An aspartate juts from a helix of the target, a protein from Hyphomicrobiales annotated as camphor resistance protein CrcB. Further along that helix come small alanine and glycine residues, then an arginine and a lysine. This is the surface our binder, a nanobody, is modelled against.

The target: MICLTGVRAMAADGLITVRSSYAAKETMERLEAEVKAKGLTVFARVDHTAGAAAVGLRLRPTDLLIFGNAKGGTPLMQAAQTISIDLPLKAMVWQDESGAAWLSYNDPAWLAKRHGLGSDVQPTVDALSGALRALAKAAAGIP

The starting nanobody: DVQLQASGGGSVQAGGSLRLSCVASQNISRFDTVGWYRQVPGSQRERVALIYDDDTEYAGSVEGRFTISRDNAKNSIYLQMNNLKPEDSAVYYCRAGDFGQYWGQGTQVTVSS

Structure prediction before any mutation:
Amino acid sequence: MICLTGVRAMAADGLITVRSSYAAKETMERLEAEVKAKGLTVFARVDHTAGAAAVGLRLRPTDLLIFGNAKGGTPLMQAAQTISIDLPLKAMVWQDESGAAWLSYNDPAWLAKRHGLGSDVQPTVDALSGALRALAKAAAGIP
Amino acid sequence: DVQLQASGGGSVQAGGSLRLSCVASQNISRFDTVGWYRQVPGSQRERVALIYDDDTEYAGSVEGRFTISRDNAKNSIYLQMNNLKPEDSAVYYCRAGDFGQYWGQGTQVTVSS
Repeated sequence: MICLTGVRAMAADGLITVRSSYAAKETMERLEAEVKAKGLTVFARVDHTAGAAAVGLRLRPTDLLIFGNAKGGTPLMQAAQTISIDLPLKAMVWQDESGAAWLSYNDPAWLAKRHGLGSDVQPTVDALSGALRALAKAAAGIP
Repeated sequence: DVQLQASGGGSVQAGGSLRLSCVASQNISRFDTVGWYRQVPGSQRERVALIYDDDTEYAGSVEGRFTISRDNAKNSIYLQMNNLKPEDSAVYYCRAGDFGQYWGQGTQVTVSS
């Protein structure tokens, strides 16, 4: 996979991270709006910063969106039921110690490989990868 | 439900050209990924060419010879295949959808040496 302009080098296998042009709060608002505009379902939003605050701990902005579509995800689970642990799709927005905001998500190709899926799901993996790339670029303001 | 109709296959001699077309029953401009895949009997389908958001990707074996394009006004996806080789013989399928769920029925390409 050719690395995208603006993509930070991977610290973890299968994690794609892009720099946001916006603060973390706005990046997440944009991401949620783009997910909805694509007709995807938002299943959950997990505000880890608020969760930390609720137990008296400080955490820099860290926010997770869980989203997807059963039509897209079910064929993968039919091919390998264990991939269900990694679905629905998810993306997170976070702020680093310098104040820069980032958007991270799992690489669908890496997820497919993790669960022993091969070329028979490649077309689905390609579509999910394109959709996630487009969502990330729109949310992060990447041209 | 989106229906895809593939056409343009046929028989050509090595070195020849073909242009595959795939017409969608609905507007395809909303799809971030559209592409062409091919299958030889007894093998899995393999990626040939993608329009992947705002970029294109090609299988190494066809790079420089094949060009994918889309015409959103005509709800169509194309594959221009130049300098065809016998190993390019396969059934070619177009694919679209937010999750790659829509397939064309396939069009046979046969390249004779």

Every structure and outcome here is a computational prediction, and none comes from an assay. Numbering runs sequentially along each chain, with no antibody scheme. That aspartate is the target's Asp126, initially held by the binder's framework residues Tyr37 and Arg47. Each replacement is made in the binder, starting from the running best.

## Candidate 1: Asp54Asn and Gly97Trp

Asp54 in CDR2 forms a salt bridge with target Lys137, while Gly97 in CDR3 grazes target Ala127. With both replacements, binding would probably be compromised. The model cannot place this binder reliably, so there are no contacts to explain why. The starting design remains the running best.

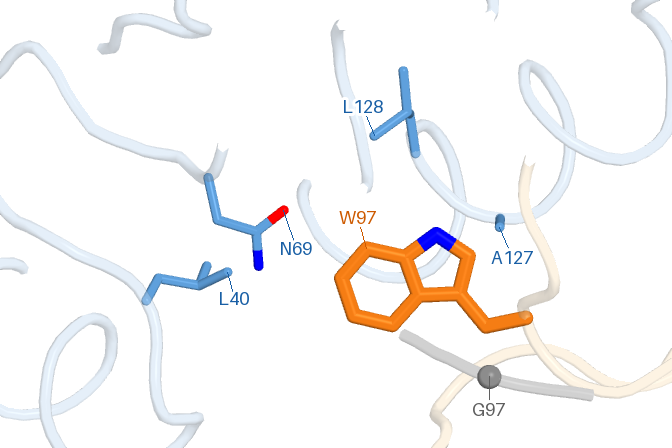
Gly97Trp near target Leu40, Asn69, Ala127 and Leu128, with the old side chain gray, the new one orange and target residues blue. In every panel, a dashed line is a polar contact in that particular model; a bond that most other predictions lack is treated as absent in the text.

## Candidate 2: Phe99Trp and Gly100Glu

In CDR3, Phe99 sits against target Leu40, Asn69, Gly72 and Leu128, and Gly100 only brushes target Ala127. Carrying both replacements, the binder forms a much stronger predicted interaction and becomes the running best.

Trp99 additionally reaches the target's Phe67, Gly68, Ala131 and Leu135, and makes a backbone-to-backbone hydrogen bond with its Gly72. Glu100 pairs with target Lys71, and the binder's Asp98 now pairs with target Lys38. A fuller hydrophobic pocket flanked by salt bridges could explain the gain, though neither replacement can claim it alone.

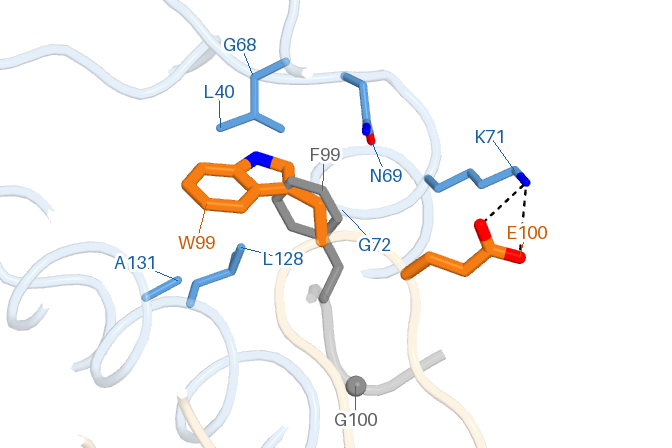
Phe99Trp and Gly100Glu with target Leu40, Lys71, Gly72 and Leu128.

## Candidate 3: Tyr52His and Asp54Asn

Tyr52 in CDR2 lies against target Gly130 and Arg133, and Asp54 pairs with target Lys137. Here the predicted association is disfavored relative to the running best. His52 keeps only Gly130, and neutral Asn54 finds no lasting partner. Reduced helix coverage and the lost charge pair may both contribute.

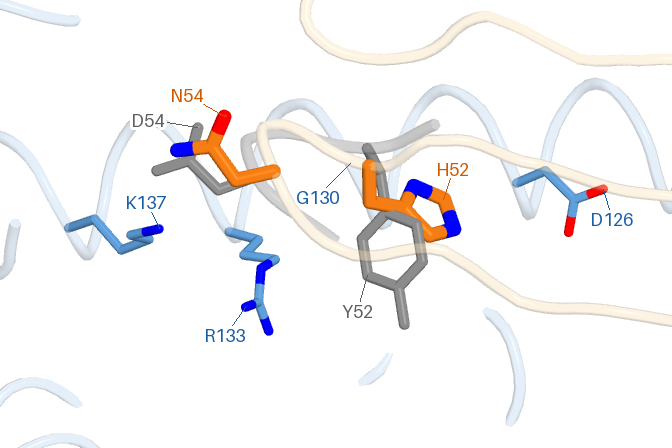
Tyr52His and Asp54Asn with target Gly130, Arg133 and Lys137.

## Candidate 4: Asp32His and Asp98Ser

Asp32 in CDR1 and Asp98 share the target's Lys38 as a salt-bridge partner, and touch its Ala134 and Ala131 respectively. My guess from the modelling is that these replacements greatly weaken binding. His32 touches more of the helix, but Ser98 hardly reaches the target and Trp99 loses part of its pocket. Leaving Lys38 without an acidic partner is a likely cause.

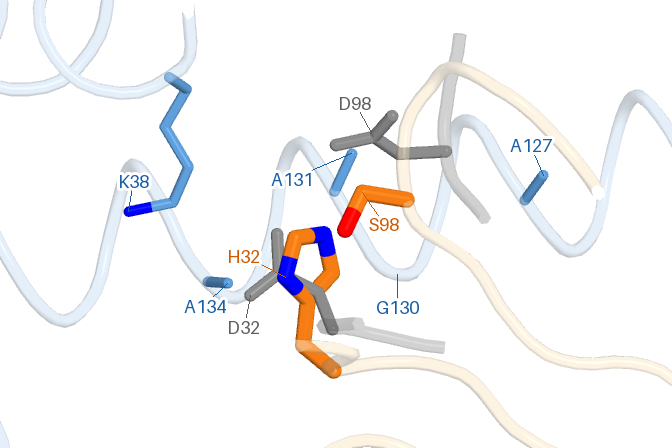
Asp32His and Asp98Ser with target Lys38, Ala131 and Ala134.

## Candidate 5: Asp32Thr and Gly97Asn

Asp32 contacts target Lys38 and Ala134, while Gly97 skims target Ala127. This form is predicted to perform far worse than the running best. Thr32 keeps only Ala134. Asn97 hydrogen-bonds to the backbone of Ala127, but the binder's Thr33 and Arg95 lose touch with that alanine. The new bond seems a poor trade for a salt bridge and the surrounding fit.

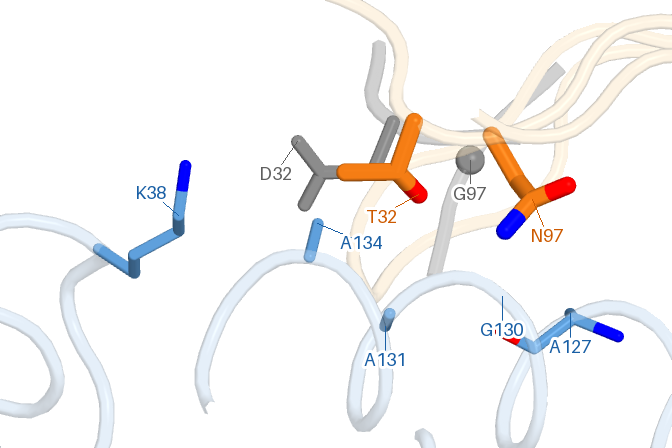
Asp32Thr and Gly97Asn with target Lys38, Ala127 and Ala134.

## Candidate 6: Asp32Tyr and Thr33Asp

Beside Asp32, with its bridge to target Lys38, Thr33 rests on target Ala127. If both were replaced this way, binding would probably suffer. Tyr32 spreads over Lys38 and the helix without a charge pair, and the binder's Asp54 loses its bridge too. Asp33 makes only faint contact, perhaps because its charge lands near the target's own Asp126.

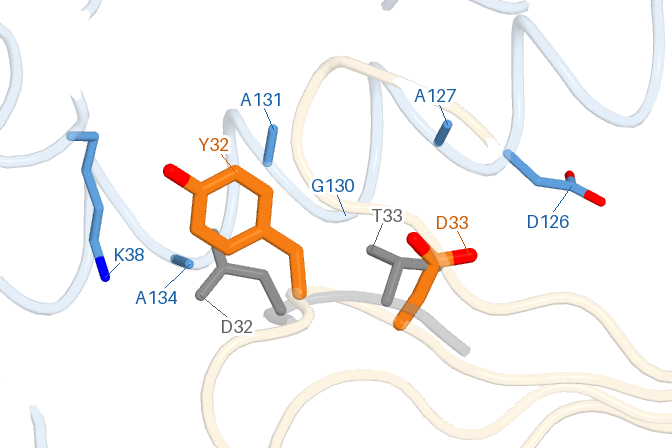
Asp32Tyr and Thr33Asp with target Lys38, Asp126, Ala127 and Ala134.

## Candidate 7: Asp53Gln

Asp53 in CDR2 touches target Ala134 and pairs with target Lys137. Carrying glutamine there, the binder forms a weaker predicted interaction than the running best. Gln53 keeps only Ala134, while over in CDR3, Asp98 loses its bridge and Trp99 some contacts. Glutamine apparently gives up a charge pair and offers nothing in return.

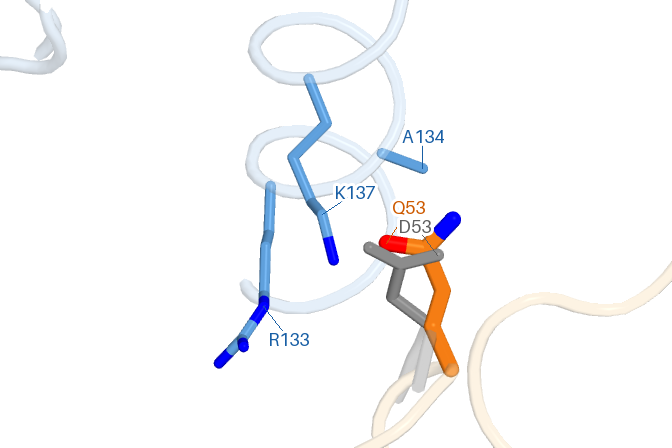
Asp53Gln with target Arg133, Ala134 and Lys137.

## Candidate 8: Asp98Phe

Asp98 pairs with target Lys38 and leans on target Ala131. With phenylalanine in its place, the computed association is disfavored. The ring meets the target's Lys38, Leu40, Ala131 and Leu135, while the binder's Trp99 loses Leu135. This lone replacement suggests that extra hydrophobic contact here does not make up for the charge pair.

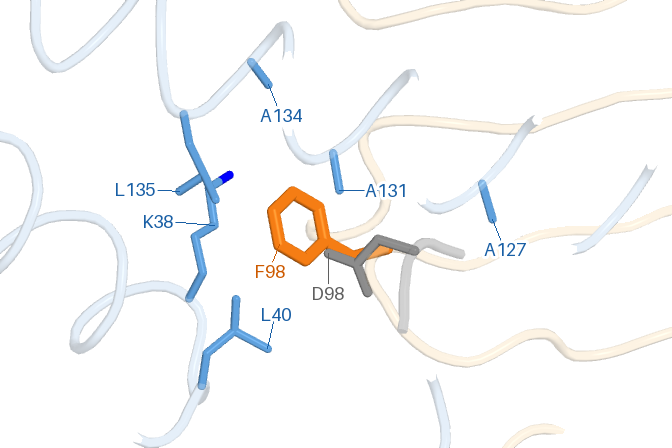
Asp98Phe with target Lys38, Leu40, Ala131 and Leu135.

## Candidate 9: Trp99Ser and Gln101Glu

Trp99 fills the pocket around target Leu40 and Leu128, while Gln101 hydrogen-bonds to target Thr124 and touches target Ala127. I expect these replacements to weaken binding sharply. Glu101 keeps its hydrogen bond, but Ser99 manages only a hydrogen bond to target Asn69, and the binder's Asp98 loses its bridge. Emptying the hydrophobic pocket is the likeliest cause.

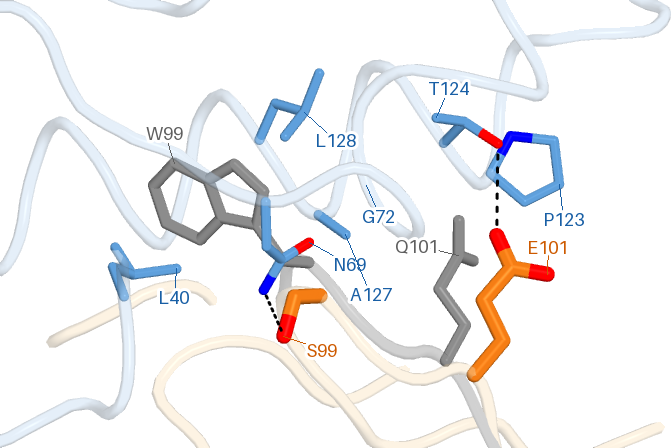
Trp99Ser and Gln101Glu with target Leu40, Asn69, Thr124 and Leu128.

## Candidate 10: Asp53Asn and Gly97Phe

Asp53 contacts target Ala134 and Lys137, and Gly97 lies just within reach of target Ala127. This form is predicted to perform far worse than the running best. No dependable binding geometry emerges, leaving the roles of the lost charge and the added bulk unresolved.

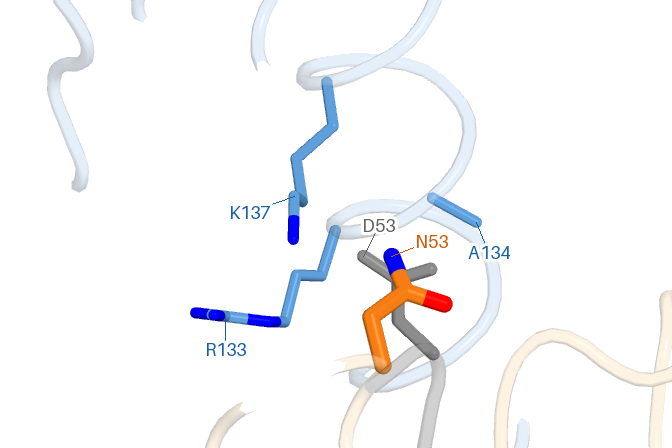
Asp53Asn with target Arg133, Ala134 and Lys137.

## Candidate 11: Asp98Val and Glu100Asp

Asp98 and Glu100 form salt bridges with target Lys38 and Lys71 respectively. With these replacements, binding would probably be compromised. The shorter Asp100 still pairs with Lys71, but Val98 makes only glancing contacts, and the binder's Gln101 loses its hydrogen bond. That points tentatively to position 98.

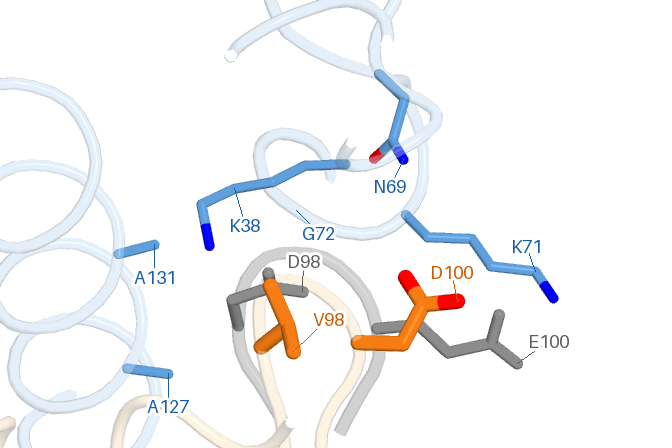
Asp98Val and Glu100Asp with target Lys38, Lys71 and Ala131.

## Candidate 12: Thr33Ser and Tyr52Met

Thr33 touches target Ala127, and Tyr52 covers target Gly130 and Arg133. Carrying both replacements, the binder forms a stronger predicted interaction and becomes the running best.

Ser33 keeps Ala127, Met52 lies over target Ser129 and Gly130, and the binder's Asp32 picks up target Ala131 as Asp98 lets it go. Slimmer side chains may settle more closely against this flat stretch of helix, though their separate effects are unknown.

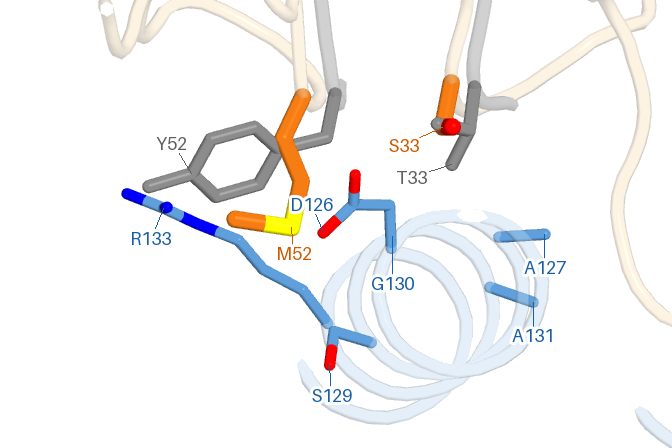
Thr33Ser and Tyr52Met with target Ala127, Ser129, Gly130 and Arg133.

## Candidate 13: Glu100Asn

Glu100 pairs with target Lys71. With asparagine there, the predicted association is on par with the running best, which keeps its glutamate. Asn100 still touches Lys71 without a salt bridge, while the binder's Asp54 loses its bridge and Trp99 its backbone hydrogen bond. The charge at position 100 appears dispensable.

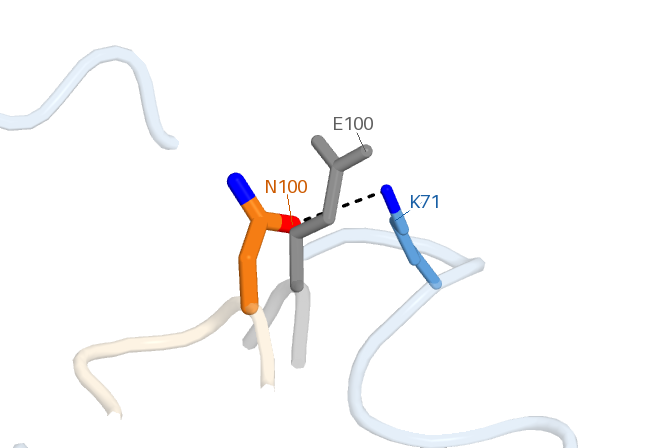
Glu100Asn beside target Lys71.

## Candidate 14: Ser33Gly and Leu50Gln

Ser33 rests on target Ala127, and Leu50 in CDR2 on target Asp126. My guess from the modelling is that these replacements weaken binding. Gln50 still meets Asp126, but Gly33 has no persistent contact. Removing that small side chain may leave a gap, and polar glutamine may fit less well than leucine.

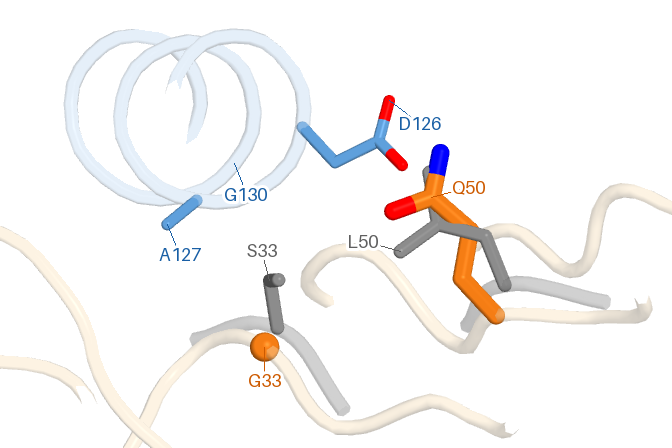
Ser33Gly and Leu50Gln with target Asp126, Ala127 and Gly130.

## Candidate 15: Trp99Phe

Trp99 reaches from the target's Phe67 and Gly72 across to its Leu128 and Leu135. The phenylalanine form is predicted to perform about as well as the running best, so tryptophan stays. Phe99 lacks the backbone hydrogen bond but touches target Leu40, Leu89, Leu128 and Ala131. Either aromatic ring seems sufficient in this setting, which cautions against crediting candidate 2's gain to tryptophan alone.

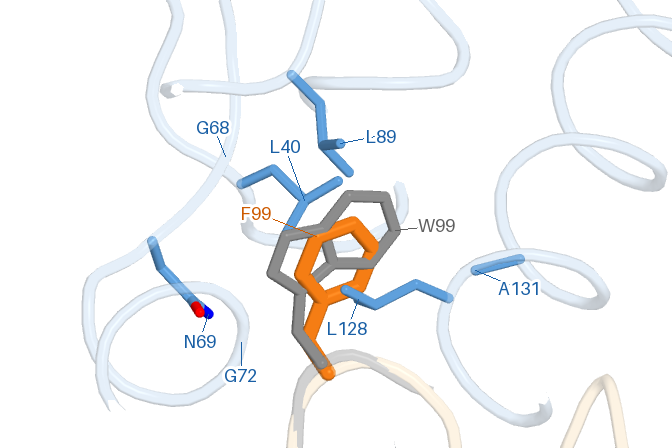
Trp99Phe with target Leu40, Leu89, Leu128 and Ala131.

## Candidate 16: Leu50Trp and Asp98Glu

Leu50 lies against target Asp126, and Asp98 pairs with target Lys38. If both were replaced, binding would probably be badly compromised. Trp50 gains no new partner for its bulk. Glu98 touches target Ala131 but misses the salt bridge, suggesting that side-chain length matters as well as charge.

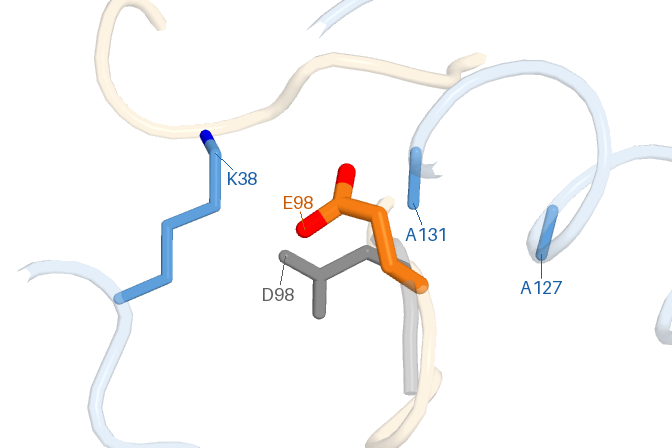
Asp98Glu with target Lys38, Ala127 and Ala131.

## Candidate 17: Arg95Glu and Gly97Phe

Arg95 in CDR3 lies along target Pro123 and Ala127, with Gly97 just skirting the latter. Carrying these replacements, the binder forms a weaker predicted interaction. Glu95 scarcely reaches the target. Phe97 meets target Ala127, Leu128 and Ala131, but the binder's Asp32, Leu50 and Met52 each lose a helix contact. The ring may be nudging the binder out of place.

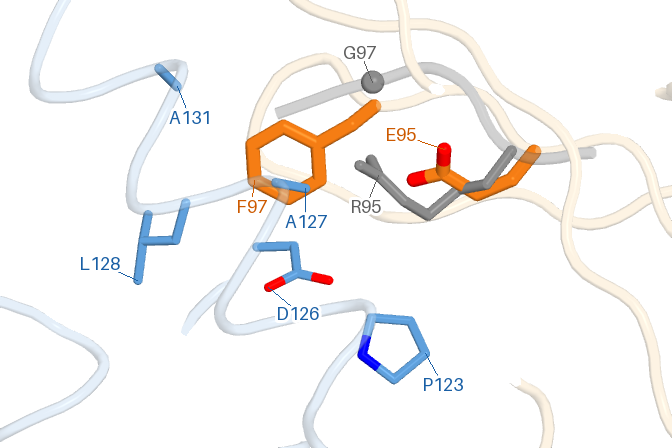
Arg95Glu and Gly97Phe with target Pro123, Ala127, Leu128 and Ala131.

## Candidate 18: Asp53Pro

Asp53 forms a salt bridge with target Lys137. With proline there, the predicted association is favored over the running best, and the replacement is kept.

Pro53 nestles against target Gly130, Arg133 and Ala134, with a backbone hydrogen bond to Arg133. The binder's Asp54 keeps its bridge to Lys137 and now lies against it too. Glutamine also removed this charge, but proline seems to repay the loss with a close fit and perhaps a stiffer loop.

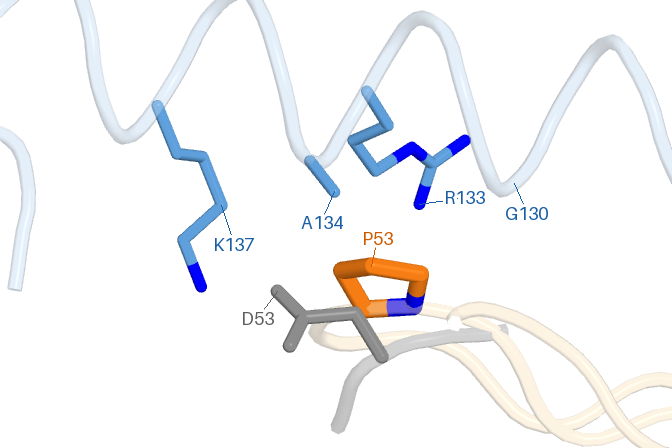
Asp53Pro with target Gly130, Arg133, Ala134 and Lys137.

## What this target wants

Candidate 18 is the overall best, carrying Thr33Ser, Tyr52Met, Asp53Pro, Phe99Trp and Gly100Glu. It is predicted to bind far better than the start, with a confidently modelled interface.

Its sequence: DVQLQASGGGSVQAGGSLRLSCVASQNISRFDSVGWYRQVPGSQRERVALIMPDDTEYAGSVEGRFTISRDNAKNSIYLQMNNLKPEDSAVYYCRAGDWEQYWGQGTQVTVSS

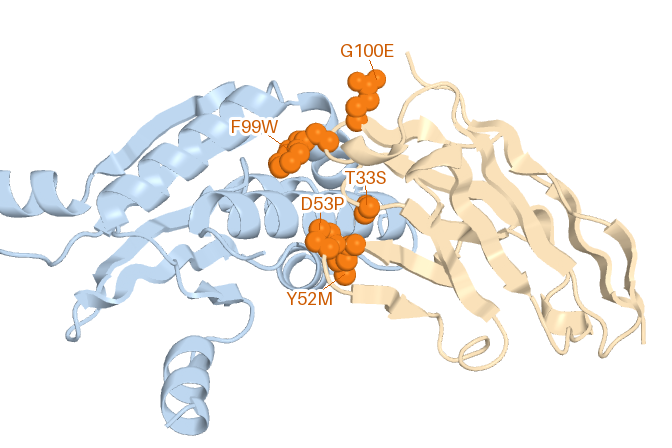
The final complex, with the target pale blue, the binder pale orange and side chains that differ from the start as orange spheres.

The predictions favor an aromatic ring at binder position 99, either tryptophan or phenylalanine, in the pocket around target Leu40 and Leu128. They also favor aspartates at 32 and 98 facing target Lys38, and at 54 facing target Lys137. Every candidate that altered one of these fared worse, although only position 98 was changed alone. Position 100 is more forgiving, accepting glutamate or asparagine beside target Lys71.

Along the target's helix, the predictions favor a close fit from modest side chains: the binder's Ser33, Leu50, Met52 and Pro53. The binder's Tyr37 and Arg47 hold target Asp126, and its Trp103 rests on target Pro123, though none of these was varied. Its Arg95 and Gln101 add further helix contacts.

The changes to avoid are a small polar residue at 99, loss of the acids facing Lys38, and probably extra bulk at 50 or any side chain at 97, though those last two positions were only tried alongside other replacements. On this surface, the predictions rarely reward added contact that costs a salt bridge or disturbs neighboring residues.